Researcher: The target is orotate phosphoribosyltransferase from Planctomycetota: MNEFDSDALKQLLRSEALKFGDFTLASGKKASYYLDCRNLTLHPKAANLIAAGMLQQMDANGPLPDAVGGMAIGADPITAAIITVAGRRDLPLRGFMVRKEPKGHGTGRQVEGPVQPGQRVVIVEDVITSGGSALKAVDAAQAFGLEVIGVLAIIDRLAGGQQAFADRGLKLQTLYTVRDFGIEPQ

The starting design is an 87-residue minibinder: GKAYYKKLQELAIFANKKGVYKPGNEKEGRKFLKELAKLIKNFNKYVKDPEDREYVKKLMSYLLRLLAKNPKFKGEVKKLKKELDKA

A model of the two together, with the target as the first chain:
């Protein structure tokens, strides 16, 4: 079993996704750092490492889920990376995607992919702030009939997400928090 | 129509959010069961497309299994499962 190289991914996150400075966000709020995890999830080495780390965590938690998936479009590269690595390991783990908006016709479902009601799933995300986006993905998965057994993300900004998931009886696990990079949350 | 599917989706979210199958939540479980029974009764009226029928039957079967985690509902779940399988 290959151990996840968390130092390598941490180094890539610092060099590719994290920038320090004085930023004015679109909201008008000031920030001392900027984080764009797409530079990791669409990076060939980082995508592989993310998948390895998330698979290791899921394996440590107990029986693997039947599938992983999350809110489009940020989760989709993570889902693709995980199922690719799973495929190389002959694991039967599948993927799904969650649309931001339901279809305007048919059953109005938001879940796309080779999954069925009753299957056990993990929701994946790139970044957790308040947890709102991931919780919407949980709601959509549950509306489809999936049993959500946990949530995994690359990084927690420590902005209330842990409590939001705890209030729902869900475990949030992340590969990093912003503290791993010397950032203290407000 | 669309209202039927929306109600089913809301019921699925409600079941998980409220833990309708958990011991001590039998009042919520009975409310959930009553609403699910109505959707099962009206299944043939509102769900016509063959792929949608397969999907909805699987979803309803899952919701019944979820509720059956509480033994107090196993009898009613079994009854409704038979009704759904006939549909």
């Amino acid at each position: 079993m290959n151990e996840f190289d968390s130092d390598a991914l941490k180094q890539l996150l610092r060099s590719e996704a994290l920038k320090f400075g004085d930023f004015t966000l679109a909201s008008g709020k000031k920030a001392s750092y900027y984080l764009d995890c797409r530079n990791l999830t669409l990076h060939p080495k980082a995508a592989n490492l993310i998948a390895a780390g998330m698979l290791q965590q899921m394996d440590a938690n107990g029986p693997l889920p039947d599938a992983v998936g999350g809110m489009a479009i940020g989760a989709d590269p993570i889902t693709a990376a995980i199922i690719t690595v799973a495929g190389r390991r002959d694991l039967p783990l599948r993927g799904f995607m969650v649309r931001k908006e339901p279809k305007g016709h048919g059953t109005g479902r938001q879940v796309e992919g080779p999954v069925q009601p009753g299957q056990r799933v993990v929701i994946v995300e790139d970044v957790i702030t308040s947890g709102g986006s991931a919780l919407k993905a949980v709601d959509a998965a549950q509306a489809f009939g999936l049993e959500v057994i946990g949530v995994l993300a690359i990084i927690d900004r420590l902005a209330g997400g842990q409590q939001a998931f705890a209030d729902r009886g869900l475990k949030l696990q992340t590969l990093y928090t912003v503290r791993d990079f010397g950032i203290e949350p407000q | 129509g669309k209202a039927y599917y929306k109600k089913l989706q809301e019921l699925a979210i409600f079941a998980n959010k409220k833990g309708v199958y958990k011991p001590g939540n039998e009042k919520e479980g009975r409310k959930f069961l009553k609403e699910l029974a109505k959707l099962i009764k009206n299944f043939n009226k509102y769900v016509k497309d063959p792929e949608d029928r397969e999907y909805v039957k699987k979803l309803m079967s899952y919701l019944l299994r979820l509720l059956a985690k509480n033994p107090k509902f196993k009898g009613e779940v079994k009854k409704l499962k038979k009704e759904l399988d006939k549909a």

Where do they meet?

Modeller: Binder helix 1 lies against the target loop around Thr107 and the helical residues Asp139, Gln142, Ala143 and Arg168. Helix 3 covers Gln116 to Gly118, Phe144 and Gly145. Every residue numbered above 100 is the target's, and every mutation is in the binder. All structures and binding outcomes here are computed predictions, not measurements.

Researcher: Lys69 to Arg: good idea or bad idea for binding?

Modeller: Good idea: predicted affinity rises, and this becomes the incumbent, the best design so far. On helix 3, lysine only grazes the target's Glu147, whereas arginine forms a salt bridge with it. Its longer, broader charged group probably reaches the carboxylate more easily.

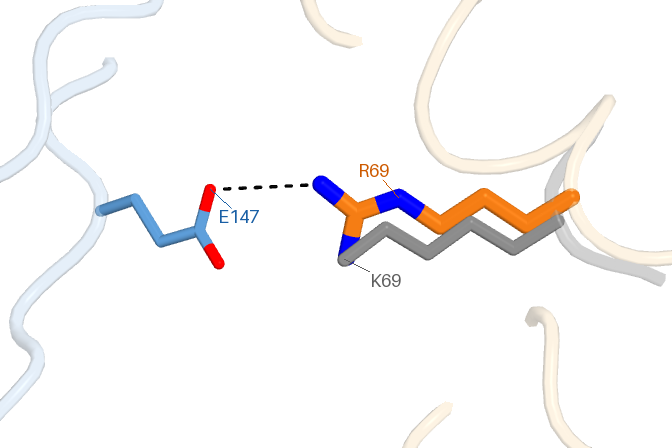
Lys69 to Arg beside Glu147, with the old side chain gray, the new one orange and target residues blue. Dashes in these pictures mark polar contacts in a single prediction; the text follows the consensus of the predictions, so the two can differ.

Researcher: Is Gln9 to Ile with Val56 to Leu an improvement on the incumbent?

Modeller: No, a large predicted step backward. Gln9, on helix 1, hydrogen-bonds to the backbone of target Thr107 and Gly108, which isoleucine's side chain cannot do. Val56, on helix 3, has no stable target contact. The variant cannot be placed reliably, and either mutation could be responsible.

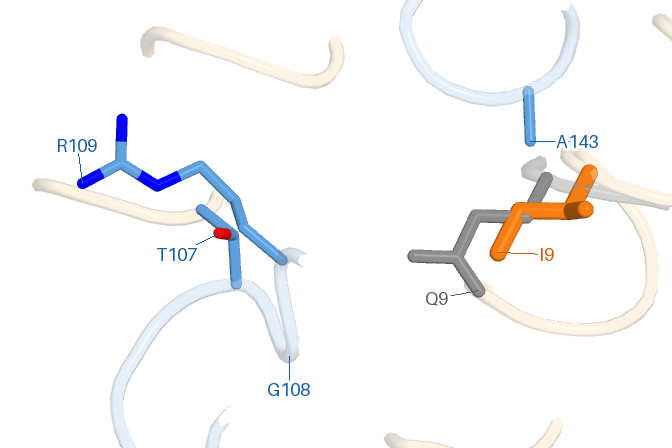
Gln9 to Ile, with target Thr107, Gly108, Arg109 and Ala143.

Researcher: Is Tyr5 to Arg with Tyr62 to Val better, worse or the same?

Modeller: Far worse, by prediction. On helix 1, Arg5 gives up tyrosine's contact with Gly106 and bonds to the Thr107 backbone, while Gln9 loses its bonds to that loop. On helix 3, Val62 touches Pro117 and Gly118 instead of Gly118 and Gly145. The effects cannot be separated.

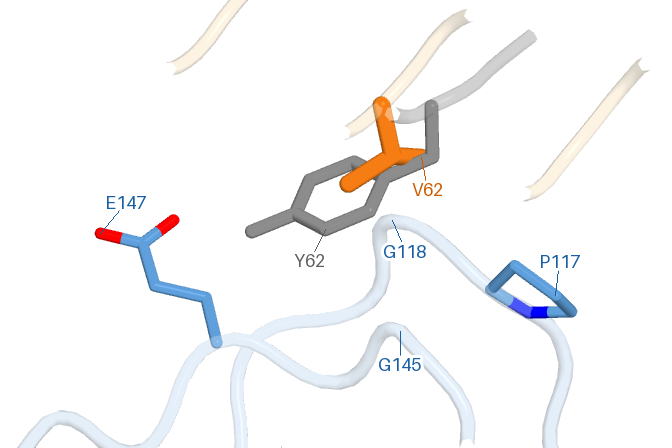
Tyr62 to Val, with target Pro117, Gly118, Gly145 and Glu147.

Researcher: Tyr62 to Phe alone: good idea or bad?

Modeller: Bad idea; modelled binding drops. The ring sheds its hydroxyl, stays against Gly118 and Gly145, and adds Pro117, so the contacts don't explain the decline.

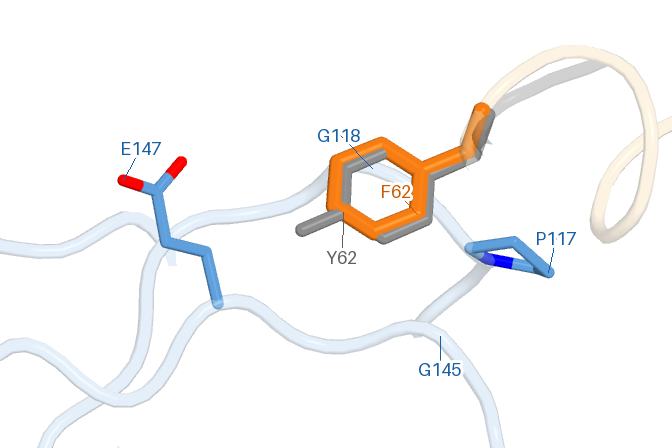
Tyr62 to Phe, with target Pro117, Gly118, Gly145 and Glu147.

Researcher: Does Ala12 to Gly with Asn16 to Gln improve on the incumbent?

Modeller: Yes, a predicted improvement, and both helix 1 mutations carry forward. Asn16 simply rests against Gln142. Glutamine, one carbon longer, also hydrogen-bonds to it and to the backbone of Leu146 and Val148. Gly12 gives up alanine's contact with Ala143, and neighbouring Ile13 gains one with Gln142. The new bonds are a plausible cause, though neither mutation is tested alone.

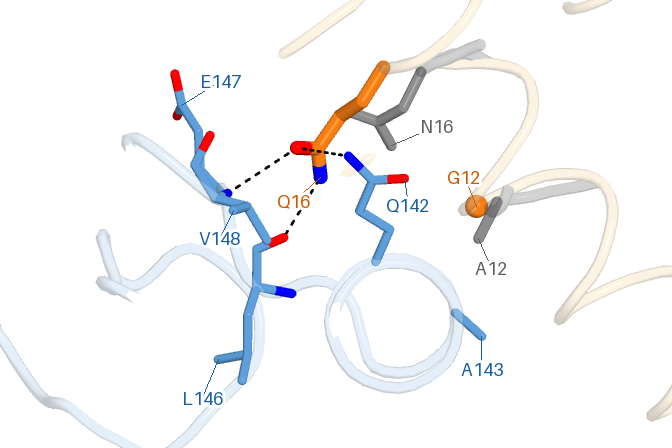
Asn16 to Gln and Ala12 to Gly, with target Gln142, Ala143, Leu146 and Val148.

Researcher: Is Leu59 to His better, worse or the same?

Modeller: About the same in predicted binding, so leucine stays. On helix 3, histidine keeps the Pro117 contact and extends to Phe144 and Gly145, while binder Tyr55 gains a bond to the Phe144 backbone. Some contacts with the Thr107 loop disappear, including Gln9's bond to Gly108, perhaps offsetting the gains.

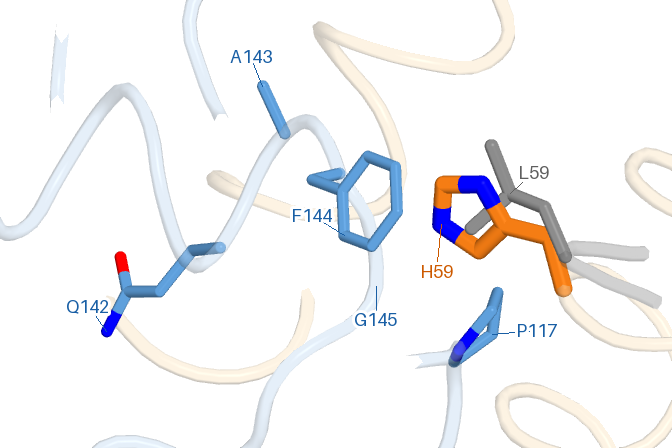
Leu59 to His, with target Pro117, Phe144 and Gly145.

Researcher: Gln9 to Phe with Arg69 to Gln: good idea or bad?

Modeller: Bad idea; expected binding falls sharply. No trustworthy pose emerges. Phenylalanine cannot reproduce Gln9's hydrogen bonds to the loop, and neutral glutamine cannot form Arg69's salt bridge with Glu147, so either loss might matter.

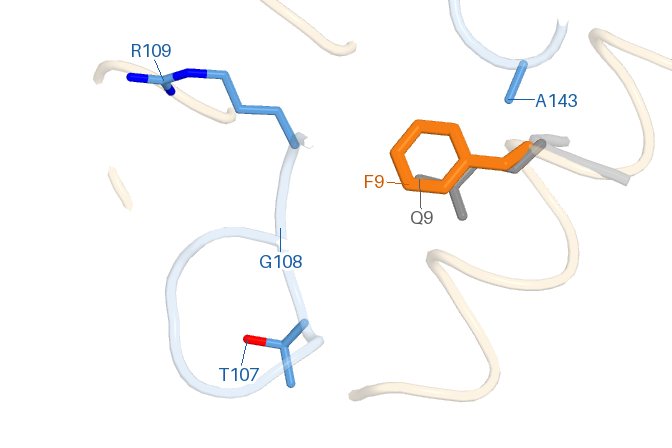
Gln9 to Phe, with target Thr107, Gly108, Arg109 and Ala143.

Researcher: Is Tyr5 to Leu with Ile13 to Lys an improvement?

Modeller: No, a big step backward in the prediction. Leu5 holds Thr107 but not Gly106. Lys13 keeps isoleucine's contacts with Asp139 and Ala143, loses Gln142, and makes no salt bridge with the aspartate. Gln9's bond to Gly108 also goes, though that loss is tolerated with Leu59 to His. The missing ring or an unpaired charge may be the cost.

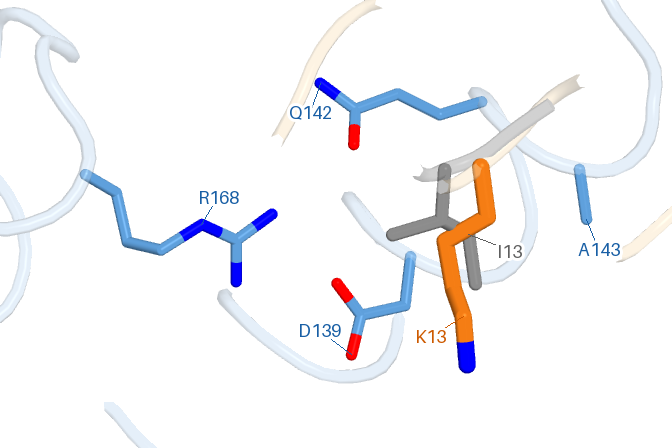
Ile13 to Lys, with target Asp139, Gln142, Ala143 and Arg168.

Researcher: Gln16 to Arg with Lys58 to Asp: better, worse or the same?

Modeller: Much worse, as computed. In the incumbent, Gln16 bonds to Gln142 and nearby backbone, and Lys58 on helix 3 bonds to Gln116. Arginine may be too bulky, or aspartate too short, but there is no dependable pose to check.

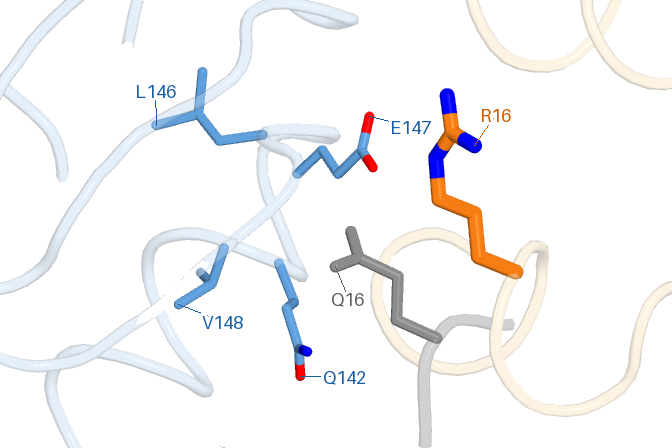
Gln16 to Arg, with target Gln142, Leu146, Glu147 and Val148.

Researcher: Is Tyr5 to Gln a good idea or a bad one?

Modeller: A bad one; predicted binding drops steeply. Tyrosine lies against Gly106 and Thr107, whereas glutamine only brushes Thr107. Gln9's bond and Tyr55's contact with Thr107 vanish too. A flat aromatic ring may help seat this loop against the binder.

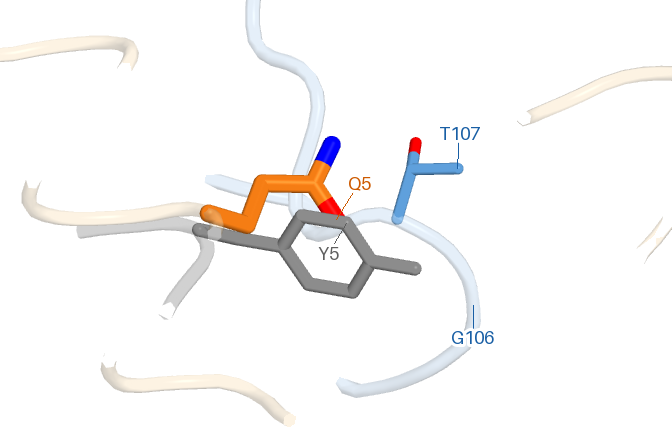
Tyr5 to Gln, with target Gly106 and Thr107.

Researcher: Does Tyr5 to Arg with Leu59 to Ser improve on the incumbent?

Modeller: No, it is modelled as a major setback. The binder shifts: Arg5 adds a bond to Gln110, Ser59 leaves Pro117 and bonds to the Ala143 backbone, and binder Glu51 pairs with Lys103. But Gln9 loses its loop bonds and Ile13 leaves Ala143. The new polar contacts apparently cannot replace the original fit.

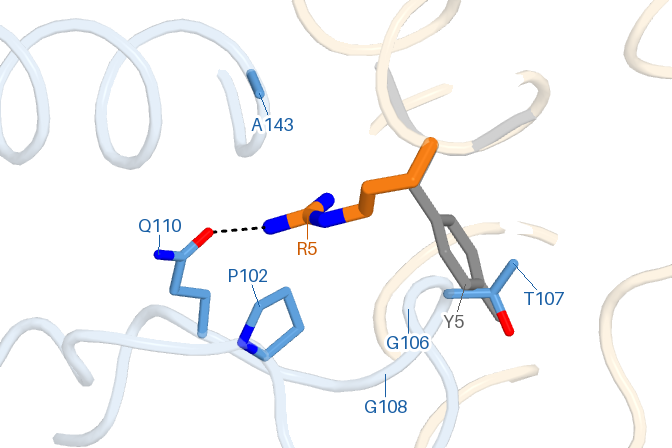
Tyr5 to Arg, with the old binder laid onto the new pose, near target Pro102, Gly106, Thr107 and Gln110.

Researcher: Is Lys17 to His better, worse or the same?

Modeller: Far worse in predicted binding. Lys17, on helix 1, lies against Arg168 despite their like charges. Histidine loses that contact and scarcely reaches Gln142, the pose moves, and Gln9's loop bonds break. Lysine's long chain may help hold the helix in register.

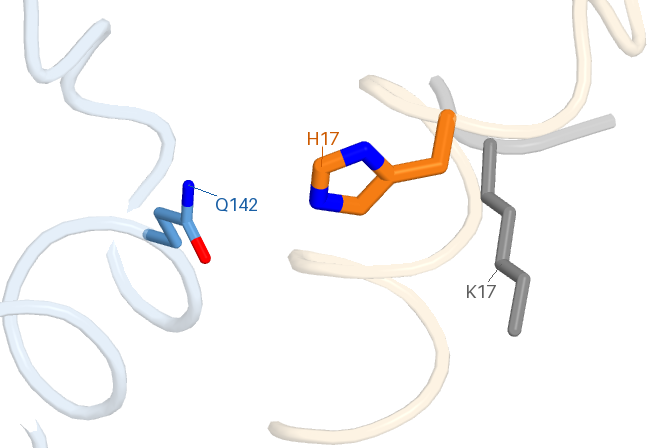
Lys17 to His, with the old binder laid onto the new pose, near target Gln142.

Researcher: Tyr5 to Ser with Gln9 to Asp: good idea or bad?

Modeller: Bad idea; computed affinity falls a long way. Ser5 replaces the ring and bonds to the Gly106 backbone. Asp9 still touches Ala143 but makes no loop bonds, plausibly because it is shorter and lacks glutamine's donor group. Gln16's bond to Gln142 and Lys17's contact with Arg168 also go. Neither mutation can be singled out.

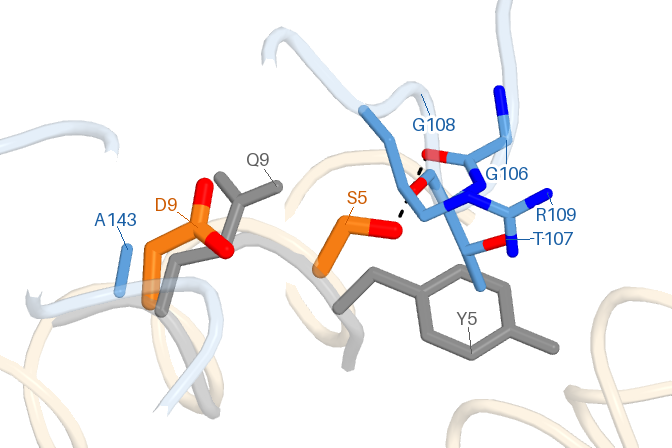
Gln9 to Asp and Tyr5 to Ser, with target Gly106, Thr107, Gly108 and Ala143.

Researcher: Is Leu59 to His with Tyr62 to Phe an improvement?

Modeller: Yes, a predicted improvement, and the pair joins the incumbent. His59 again adds Phe144 and Gly145, Tyr55 bonds to the Phe144 backbone, and Phe62 trades Pro117 for Glu147. Alone, His59 is neutral and Phe62 is worse, albeit in an earlier incumbent. They sit a helical turn apart, so each may alter how the other fits.

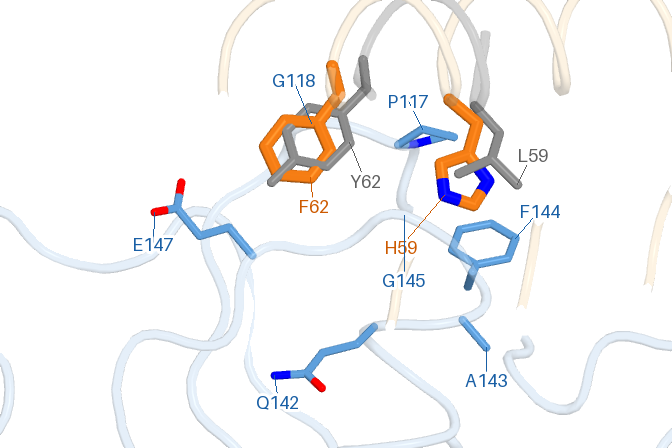
Tyr62 to Phe and Leu59 to His, with target Pro117, Gly118, Phe144, Gly145 and Glu147.

Researcher: Tyr5 to Phe with Leu33 to Ala: better, worse or the same?

Modeller: Predicted to be about the same, so the incumbent stands. Phe5 loses tyrosine's steady contact with Thr107, while Tyr55 regains one with Arg109. Position 33, on helix 2, has no lasting target contact either way. This hints that the ring at position 5 matters more than its hydroxyl, though the contacts don't show why.

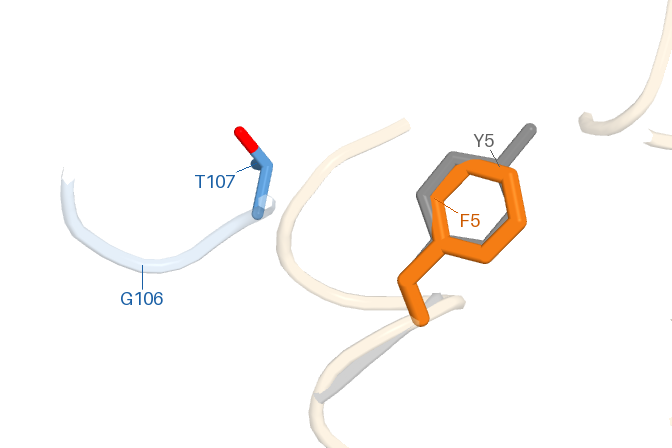
Tyr5 to Phe, with target Gly106 and Thr107.

Researcher: Which design is best overall?

Modeller: The one carrying Ala12 to Gly, Asn16 to Gln, Leu59 to His, Tyr62 to Phe and Lys69 to Arg. It is predicted to bind far better than the start, with a confidently modelled interface: GKAYYKKLQELGIFAQKKGVYKPGNEKEGRKFLKELAKLIKNFNKYVKDPEDREYVKKHMSFLLRLLARNPKFKGEVKKLKKELDKA

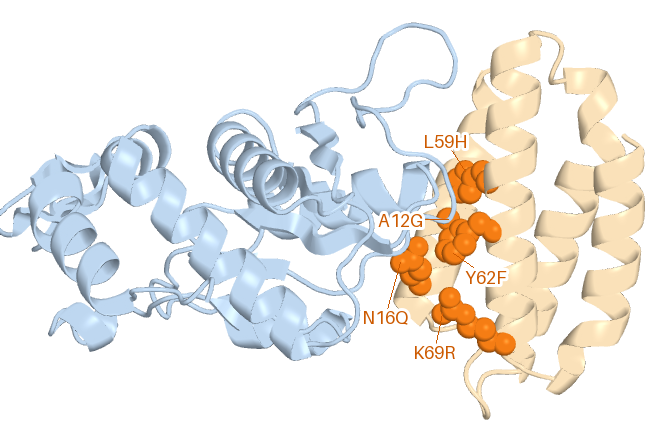
The final complex, with the target pale blue, the binder pale orange and side chains that differ from the start as orange spheres.

Researcher: What does this target want from a binder?

Modeller: The predictions favor side chains that meet its exposed backbone. On helix 1, that means glutamine at 9 for Thr107, and glutamine at 16, alongside Gly12, for Leu146, Val148 and the Gln142 side chain. They also favor an aromatic ring at 5, and keeping Ile13 against Ala143 and Lys17 against Arg168.

On helix 3, they favor the rings of Tyr55, His59 and Phe62 over the patch around Pro117 and Gly145, with the latter two introduced together. Long, positively charged residues flank that patch: Lys58 at Gln116 and Arg69 at Glu147.

They argue against nonaromatic residues at 5, histidine at 17 and changes that pull Gln9 off Thr107, even when new polar contacts appear. Replacing Gln9, Ile13, Gln16 or Lys58 also looks risky, though that evidence comes only from paired mutations.